# Editing an antibody Fv against a Kitasatospora DUF7674 family protein

The target, a DUF7674 family protein from Kitasatospora or possibly one domain of it: MATPDWCRQILAISDLLSVDETLPGTLLASSLGDSFASHAHELTTLQCEQVLAVIENMLATGSEQDRAAAATGFLEALLDAWDRGFELRTVWSSFGPISRSYCLEWNEFSGIASPEWMHVKA

The starting Fv: VH: QVQLQQSGSELVRPGASVKLSCKASGYDFLDFFLHWVKQRPGQGLEWIGTIYPKNGKTYYDEKFKNKATLTVDTSSSTAFMQLSSLTSEDSAVYFCTRGGLGPLLGFGMKYWGQGTLVTVSA VL: QAVVTQESALTTSPGETVTLTCRSSTGAITTGNRVNWVQEKPDHFFTGLIGDTSNRFPGVPARFSGSLIGHKAALTITGAQTEDESVYFCALANSRSAVFGGGTKLTVL

Modelled complex:
């Protein structure tokens, strides 16, 4: 499958970011999320904001397929990485409101108490 | 076109079990929660529970926690609900419906299966 | 457990505006309840109209709108059509549960 335009937008923000182009749809987006989580400490605040703005835009205005890939692929990859030690807090201020809502819902569904810093407005 | 095709009617004895199926097409089965709903004649709808096909995680309404078991077969894009220890109170039409991108109902119960009638003979 | 209450029946006429309401025994309905509105047509034909309180699903006629009014959720049909004669259910979600209302039978005469 061709890499979606919004994924290419994210890849253009930094050469550190990568995606597994052999994976379909949501799994491709998950690989991009894994790459972001692995390299976030090497990105500037502006770069993190640019990445998460693309995600927020896809959640707000994307096709059903793009919304699903952004949420269940990219954002869930960040949440999985958080369980393994990714410092989600350091990029949380860069999350848009739809992205934040998804993560809070996921925590509540999973029985995870959301930390106080996840409830602070950007 | 999104479709949820449910298995045919069941006539079963008290104390038995039945396994209902819901085959999904027209979307990426892994990306969306799938809910099961009960409708008894002349009564409203009761939410039974949900399953996230990506990881098989389930949540049940407390009333159904020891009655229903939700599973998926991702290779066939099919969800299943097993109802156990059947009584006359289990006679109903059962529906699958596609949920939203998050764990909550708020993003979509647009698409519904046609329903499966289960009759438990007294 | 929340009890979700809807009008049991409403009658309207073609071209009229009608509002169906949905209310919770546990308090005011908020955006956190992510209200869904679902239409049941004869022979168990269900389709969703509104999700997340006010988001009309693609392909749903613009005459359907969802909102919060006076601590209730509302489905408003602006300019009702004869094909809108149906049963309408609301559903309220919490983090780990969902509750349906009893349904409103809308008659369009």
């Amino acid at each position: 499958m061709a890499t979606p335009d919004w994924c290419r937008q994210i890849l253009a923000i930094s050469d550190l970011l990568s995606v597994d182009e052999t994976l379909p749809g949501t799994l491709l987006a998950s690989s991009l999320g894994d790459s972001f989580a692995s390299h976030a400490h090497e990105l500037t605040t502006l770069q993190c904001e640019q990445v998460l703005a693309v995600i927020e835009n896809m959640l707000a205005t994307g096709s059903e397929q793009d919304r699903a890939a952004a949420a269940t692929g990219f954002l869930e990859a960040l949440l999985d990485a958080w369980d393994r030690g990714f410092e989600l807090r350091t990029v949380w201020s860069s999350f848009g409101p739809i992205s934040r809502s998804y993560c809070l819902e996921w925590n509540e569904f999973s029985g995870i108490a959301s930390p106080e810093w996840m409830h602070v407005k950007a | 076109q999104v479709q949820l095709q449910q298995s045919g009617s069941e006539l079963v004895r008290p104390g038995a079990s039945v396994k209902l199926s819901c085959k999904a097409s027209g979307y990426d089965f892994l990306d969306f929660f799938l809910h099961w709903v009960k409708q008894r004649p002349g009564q409203g709808l009761e939410w039974i529970g949900t399953i996230y096909p990506k990881n098989g995680k389930t949540y049940y309404d407390e009333k159904f926690k020891n009655k229903a078991t939700l599973t998926v077969d991702t290779s066939s894009s099919t969800a299943f609900m097993q109802l156990s220890s059947l009584t006359s109170e289990d006679s109903a039409v059962y529906f699958c419906t596609r949920g939203g991108l998050g764990p909550l109902l708020g993003f979509g119960m647009k698409y519904w299966g046609q329903g499966t009638l289960v009759t438990v003979s007294a | 457990q929340a009890v979700v209450t809807q009008e049991s029946a409403l009658t309207t006429s073609p071209g009229e505006t009608v509002t169906l309401t949905c209310r919770s025994s546990t308090g005011a309905i908020t955006t956190g309840n992510r209200v869904n509105w679902v239409q049941e047509k004869p022979d168990h034909f269900f389709t969703g109209l509104i999700g997340d309180t006010s988001n009309r699903f693609p392909g749903v006629p613009a005459r359907f709108s969802g909102s919060l009014i006076g601590h209730k959720a509302a489905l408003t049909i602006t300019g009702a059509q004869t094909e809108d004669e149906s049963v309408y259910f609301c559903a309220l979600a919490n983090s780990r549960s969902a509750v349906f209302g009893g349904g409103t039978k809308l008659t369009v005469l």

The site is mostly helical, with acidic side chains at E64, E76, E105 and E108 and aromatics at Y102, W106 and F109. Target residues carry no prefix, while H: and L: mark the binder's heavy and light chains, each numbered sequentially rather than by an antibody scheme.

Every structure and binding outcome here is computed, not measured. Each candidate is built on and compared with the reference, the best design so far, which is initially the starting Fv.

## H:F33Y and H:L104M

With H:F33Y and H:L104M, the candidate is predicted to bind more weakly than the reference. H:F33 in CDR-H1 rests against F109, and H:L104 in CDR-H3 against E105. An added hydroxyl or a more flexible chain could disturb that fit, but the candidate cannot be placed reliably, so its new contacts are unknown.

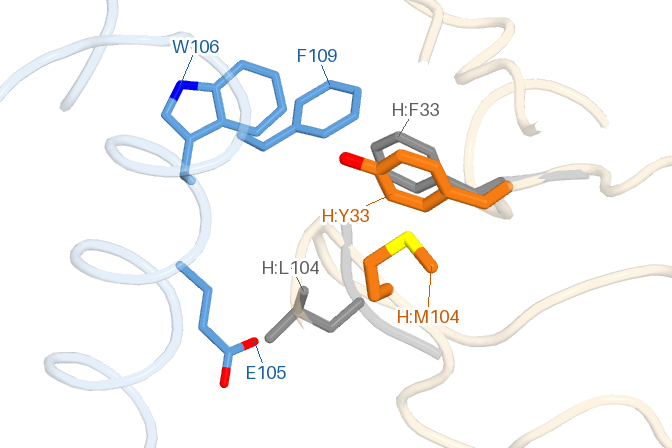
H:L104M and H:F33Y near E105, W106 and F109, with old side chains gray, new ones orange and target residues blue. Here and below, any dashes link polar atoms that lie close in one sampled model; the text follows the consensus of the predictions, so the two can differ.

## H:F33I, H:K57E and H:Y59F

The H:F33I, H:K57E, H:Y59F variant is judged worse in predicted binding, and its pose is uncertain. All three original side chains touch F109. Phenylalanine cannot make the hydrogen bond from H:Y59 to the F109 backbone, and H:E57 brings negative charge toward an acidic site. Either could contribute.

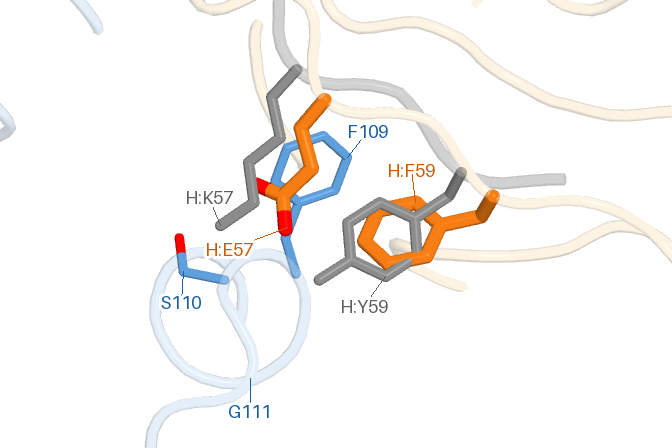
H:K57E and H:Y59F beside F109, S110 and G111.

## H:Y27S, H:D31E and H:F107H

Together, H:Y27S, H:D31E and H:F107H weaken predicted binding sharply, leaving no dependable pose. H:Y27 only grazes E64, and H:F107 has no persistent target contact. H:D31 hydrogen-bonds to T26 and T72, so I suspect the longer glutamate overshoots those partners, though the other edits could disturb the loops.

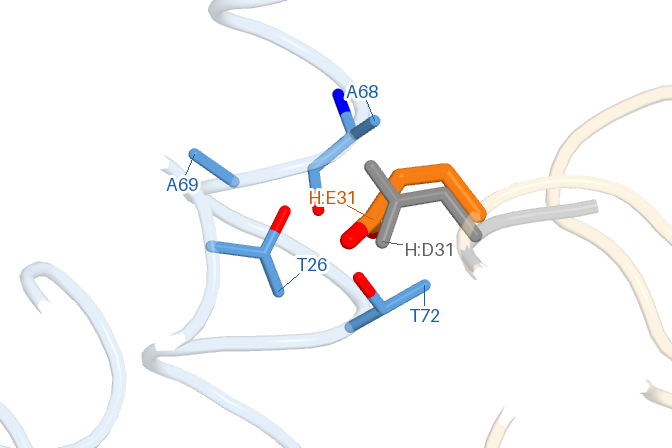
H:D31E laid onto the reference pose, with T26, A68, A69 and T72.

## H:D28N, H:R98N and L:R34E

The candidate carrying H:D28N, H:R98N and L:R34E is expected to bind far more weakly, and its placement is unresolved. H:D28 merely brushes T26, but H:R98 forms a salt bridge with E64, as L:R34 does with E105. Removing both positive charges and setting an acid opposite E105 plausibly explains the loss.

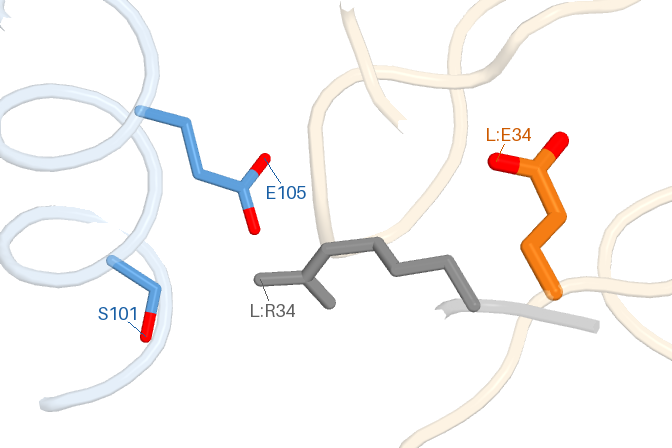
L:R34E with S101 and E105.

## H:D31N and H:L104R

For H:D31N with H:L104R, computed binding is much worse and no clear pose emerges. Asparagine keeps the size of H:D31 but changes how it can hydrogen-bond to T26 and T72. Arginine might seem a natural partner for E105, yet it may not fit where H:L104 lies, and L:R34 already pairs with that glutamate.

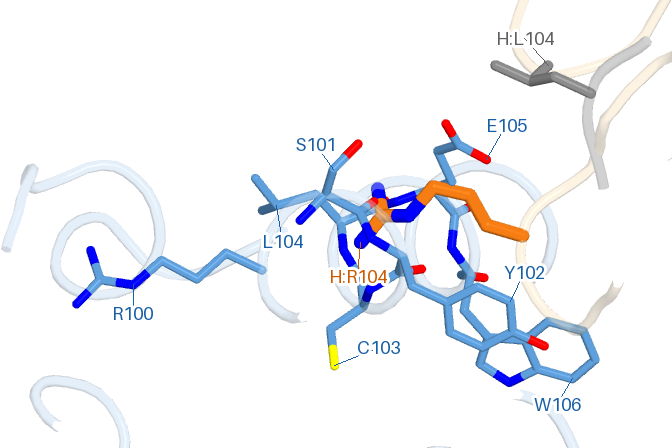
H:L104R laid onto the reference pose, with target residues R100 through W106.

## H:F32Y and H:G102V

H:F32Y and H:G102V greatly weaken modelled binding. H:F32 lies against E64 and A68, while H:G102 just reaches the target's Y102. Both edits add bulk, and branched valine also restricts the CDR-H3 backbone. Without a trustworthy pose, crowding remains a guess.

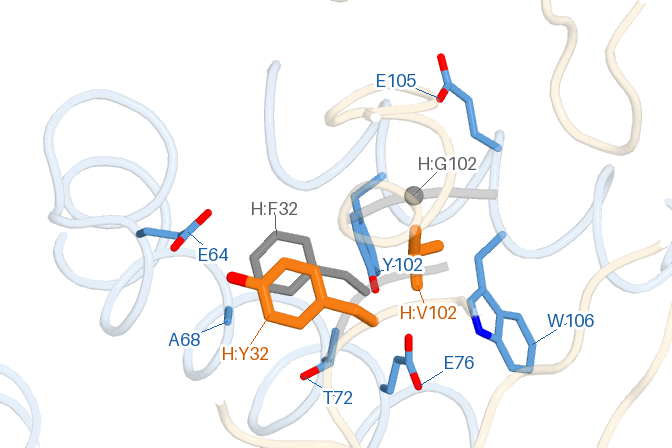
H:G102V and H:F32Y among E64, A68, T72, E76, Y102, E105 and W106.

## H:K54Y, H:R98L and H:P103S

With H:K54Y, H:R98L and H:P103S, predicted binding is far weaker and the complex is poorly defined. H:K54 pairs with E76 and hydrogen-bonds to the T72 backbone, H:R98 pairs with E64, and H:P103 nestles against E105, W106 and F109. The edits remove those charge pairs and a loop-stiffening ring together, so I cannot apportion the cost.

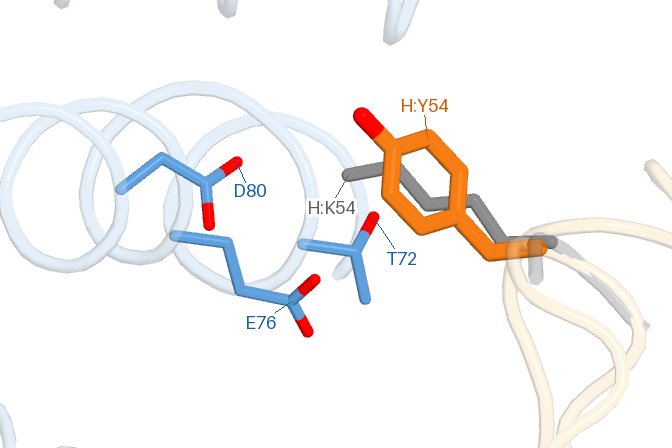
H:K54Y laid onto the reference pose, with T72, E76 and D80.

## H:F32E and H:Y52D

The H:F32E, H:Y52D variant is judged much worse in predicted binding, with no settled pose. The H:F32 ring meets E64, and H:Y52 in CDR-H2 hydrogen-bonds to E76. Putting a carboxylate beside each glutamate probably trades aromatic packing for repulsion.

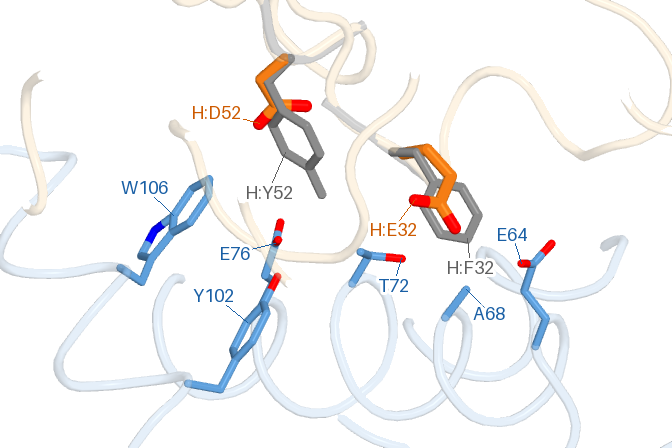
H:Y52D and H:F32E laid onto the reference pose, with E64, A68, T72, E76, Y102 and W106.

## H:D31E and L:S95R

H:D31E and L:S95R weaken computed binding severely, and the model cannot position the candidate with confidence. L:S95 in CDR-L3 hydrogen-bonds to E108, where arginine offers a complementary charge but needs much more room. The recurrence of H:D31E strengthens my suspicion about its reach to T26 and T72, without isolating it.

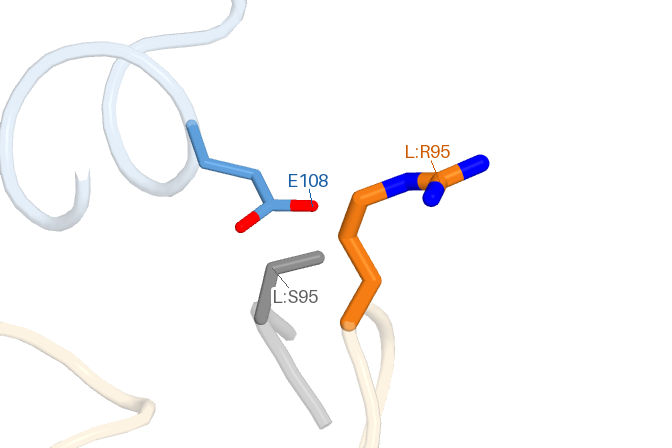
L:S95R laid onto the reference pose, with E108.

## H:L101F, H:G102S and L:R96N

Combining H:L101F, H:G102S and L:R96N gives stronger predicted binding, and this candidate becomes the reference. H:F101 keeps leucine's contacts with R67 and A68 and extends to A71. H:S102 gains a hydrogen bond to E105. L:N96 settles against F109, where arginine only skimmed E108 through G111, although L:S95 loses its packing with E108. Any of the three could supply the gain.

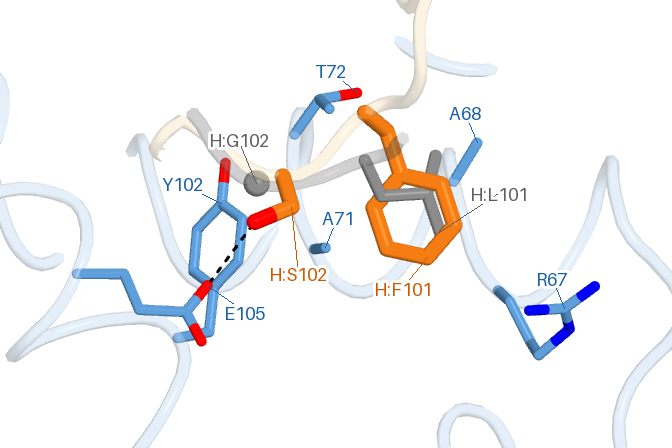
H:L101F and H:G102S with R67, A68, A71, T72, Y102 and E105.

## H:L30T and H:F101I

The H:L30T, H:F101I variant is judged worse in modelled binding, so the reference stands. H:T30 gives up leucine's faint touch on the target's L27. H:I101 retains A68 and A71 but loses R67, and H:P103 loses W106. Looser CDR-H3 packing may be responsible, but that does not convict isoleucine alone.

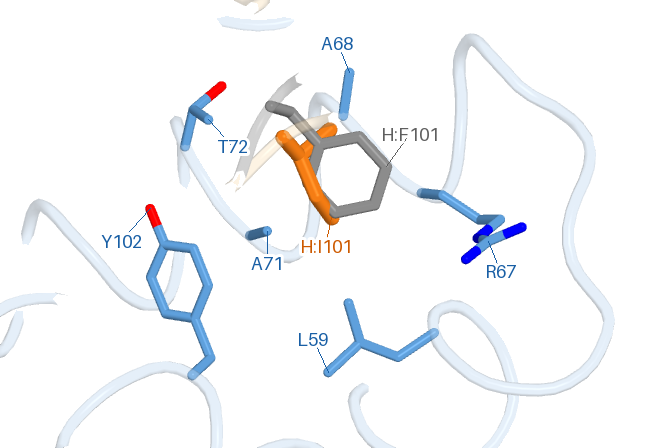
H:F101I with L59, R67, A68, A71, T72 and Y102.

## H:F101L and L:R34K

H:F101L and L:R34K weaken predicted binding considerably. The restored H:L101 keeps R67 and A68 but gives up A71. L:K34 holds no steady target contact, so the E105 salt bridge disappears even though the charge is conserved. Arginine's reach and broad guanidinium group probably matter here, though the reversion may share the blame.

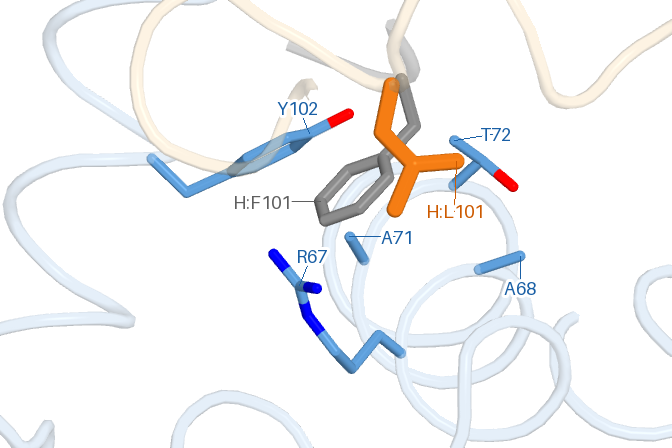
H:F101L with R67, A68, A71, T72 and Y102.

## H:S102G and H:L105I

With H:S102G and H:L105I, the candidate is expected to bind more strongly and becomes the reference. Glycine surrenders the hydrogen bond to E105 and only brushes T72, Y102 and W106. Neither side chain at H:105 steadily touches the target, while H:D28 gains a hydrogen bond to the T26 backbone. The edited residues' contacts do not explain the gain; CDR-H3 may simply sit better.

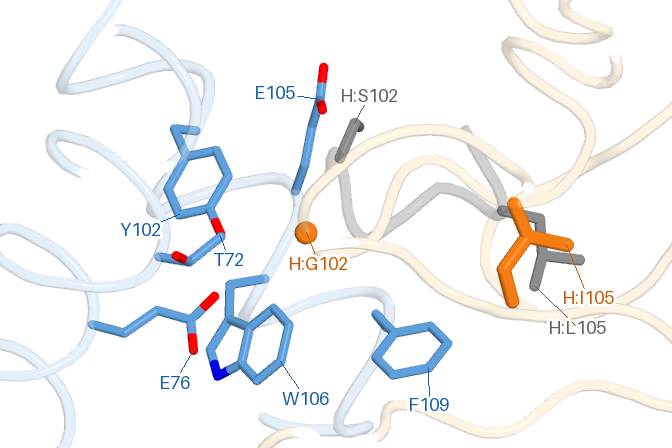
H:S102G and H:L105I with T72, E76, Y102, E105, W106 and F109.

## H:F33T and H:F101I

The H:F33T, H:F101I variant is judged better in predicted binding and takes over as the reference. H:T33 keeps F109 but loses W106. H:I101 keeps R67 and A68, relinquishing A71, T72 and Y102, and the H:D28 hydrogen bond goes too. However, H:Y52 and H:K57 gain contact with F109, and H:L104 with Y102, so the smaller side chains may let their neighbors close in. H:F101I also appeared in a losing candidate, so its value may depend on context.

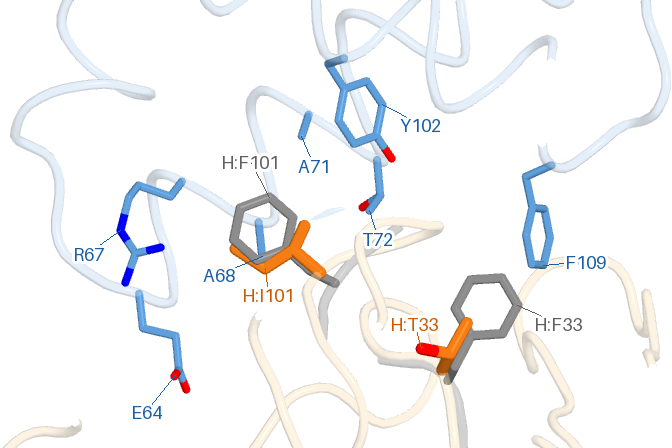
H:F101I and H:F33T with E64, R67, A68, A71, T72, Y102 and F109.

## H:F32V and H:Y52F

H:F32V and H:Y52F markedly weaken computed binding, and the pose becomes unreliable. Valine offers less surface to E64 and A68. Phenylalanine preserves the ring that H:Y52 sets against E76, W106 and F109, but cannot hydrogen-bond to E76. Either loss could matter.

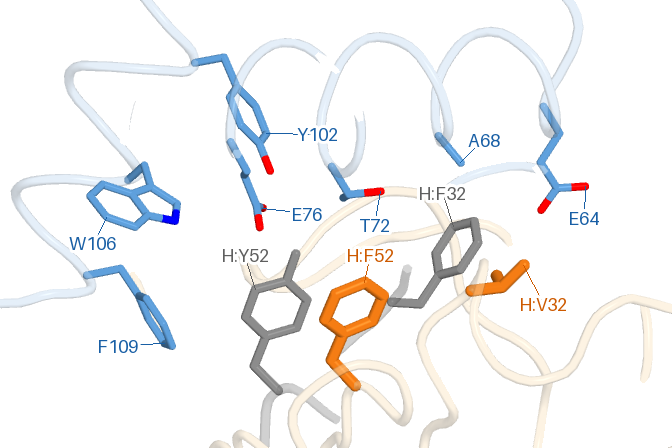
H:Y52F and H:F32V with E64, A68, T72, E76, Y102, W106 and F109.

## The resulting Fv and what the site favors

The best design overall comes from the H:F33T, H:F101I candidate. Relative to the start it carries H:F33T, H:L101I, H:L105I and L:R96N, and it is predicted to bind far better, with a confidently modelled interface.

Its sequence: VH: QVQLQQSGSELVRPGASVKLSCKASGYDFLDFTLHWVKQRPGQGLEWIGTIYPKNGKTYYDEKFKNKATLTVDTSSSTAFMQLSSLTSEDSAVYFCTRGGIGPLIGFGMKYWGQGTLVTVSA VL: QAVVTQESALTTSPGETVTLTCRSSTGAITTGNRVNWVQEKPDHFFTGLIGDTSNRFPGVPARFSGSLIGHKAALTITGAQTEDESVYFCALANSNSAVFGGGTKLTVL

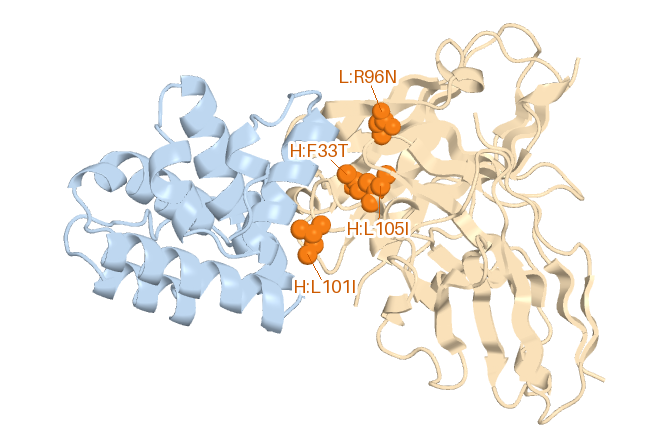
The whole final complex, with the target pale blue, the binder pale orange and side chains that differ from the start as orange spheres.

Every candidate combines edits, so preferences at individual positions are inferences. The predictions favor keeping a partner for each of the site's acids: H:R98 for E64, H:K54 and H:Y52 for E76, L:R34 for E105 and L:S95 for E108. They also favor the short H:D31 carboxylate between T26 and T72, and the H:Y59 hydroxyl at the F109 backbone.

For packing, they favor phenylalanine at H:32 and a hydrophobic side chain at H:101 over A68, with H:P103 and H:L104 against the Y102 to F109 stretch. A small residue suits H:102, and threonine can serve at H:33, where a ring is dispensable.

The predictions argue against putting acids opposite the target's glutamates, adding arginine at H:104 or L:95 merely because an acid is near, and assuming that conservative swaps such as L:R34K, H:D31E or H:Y52F are harmless.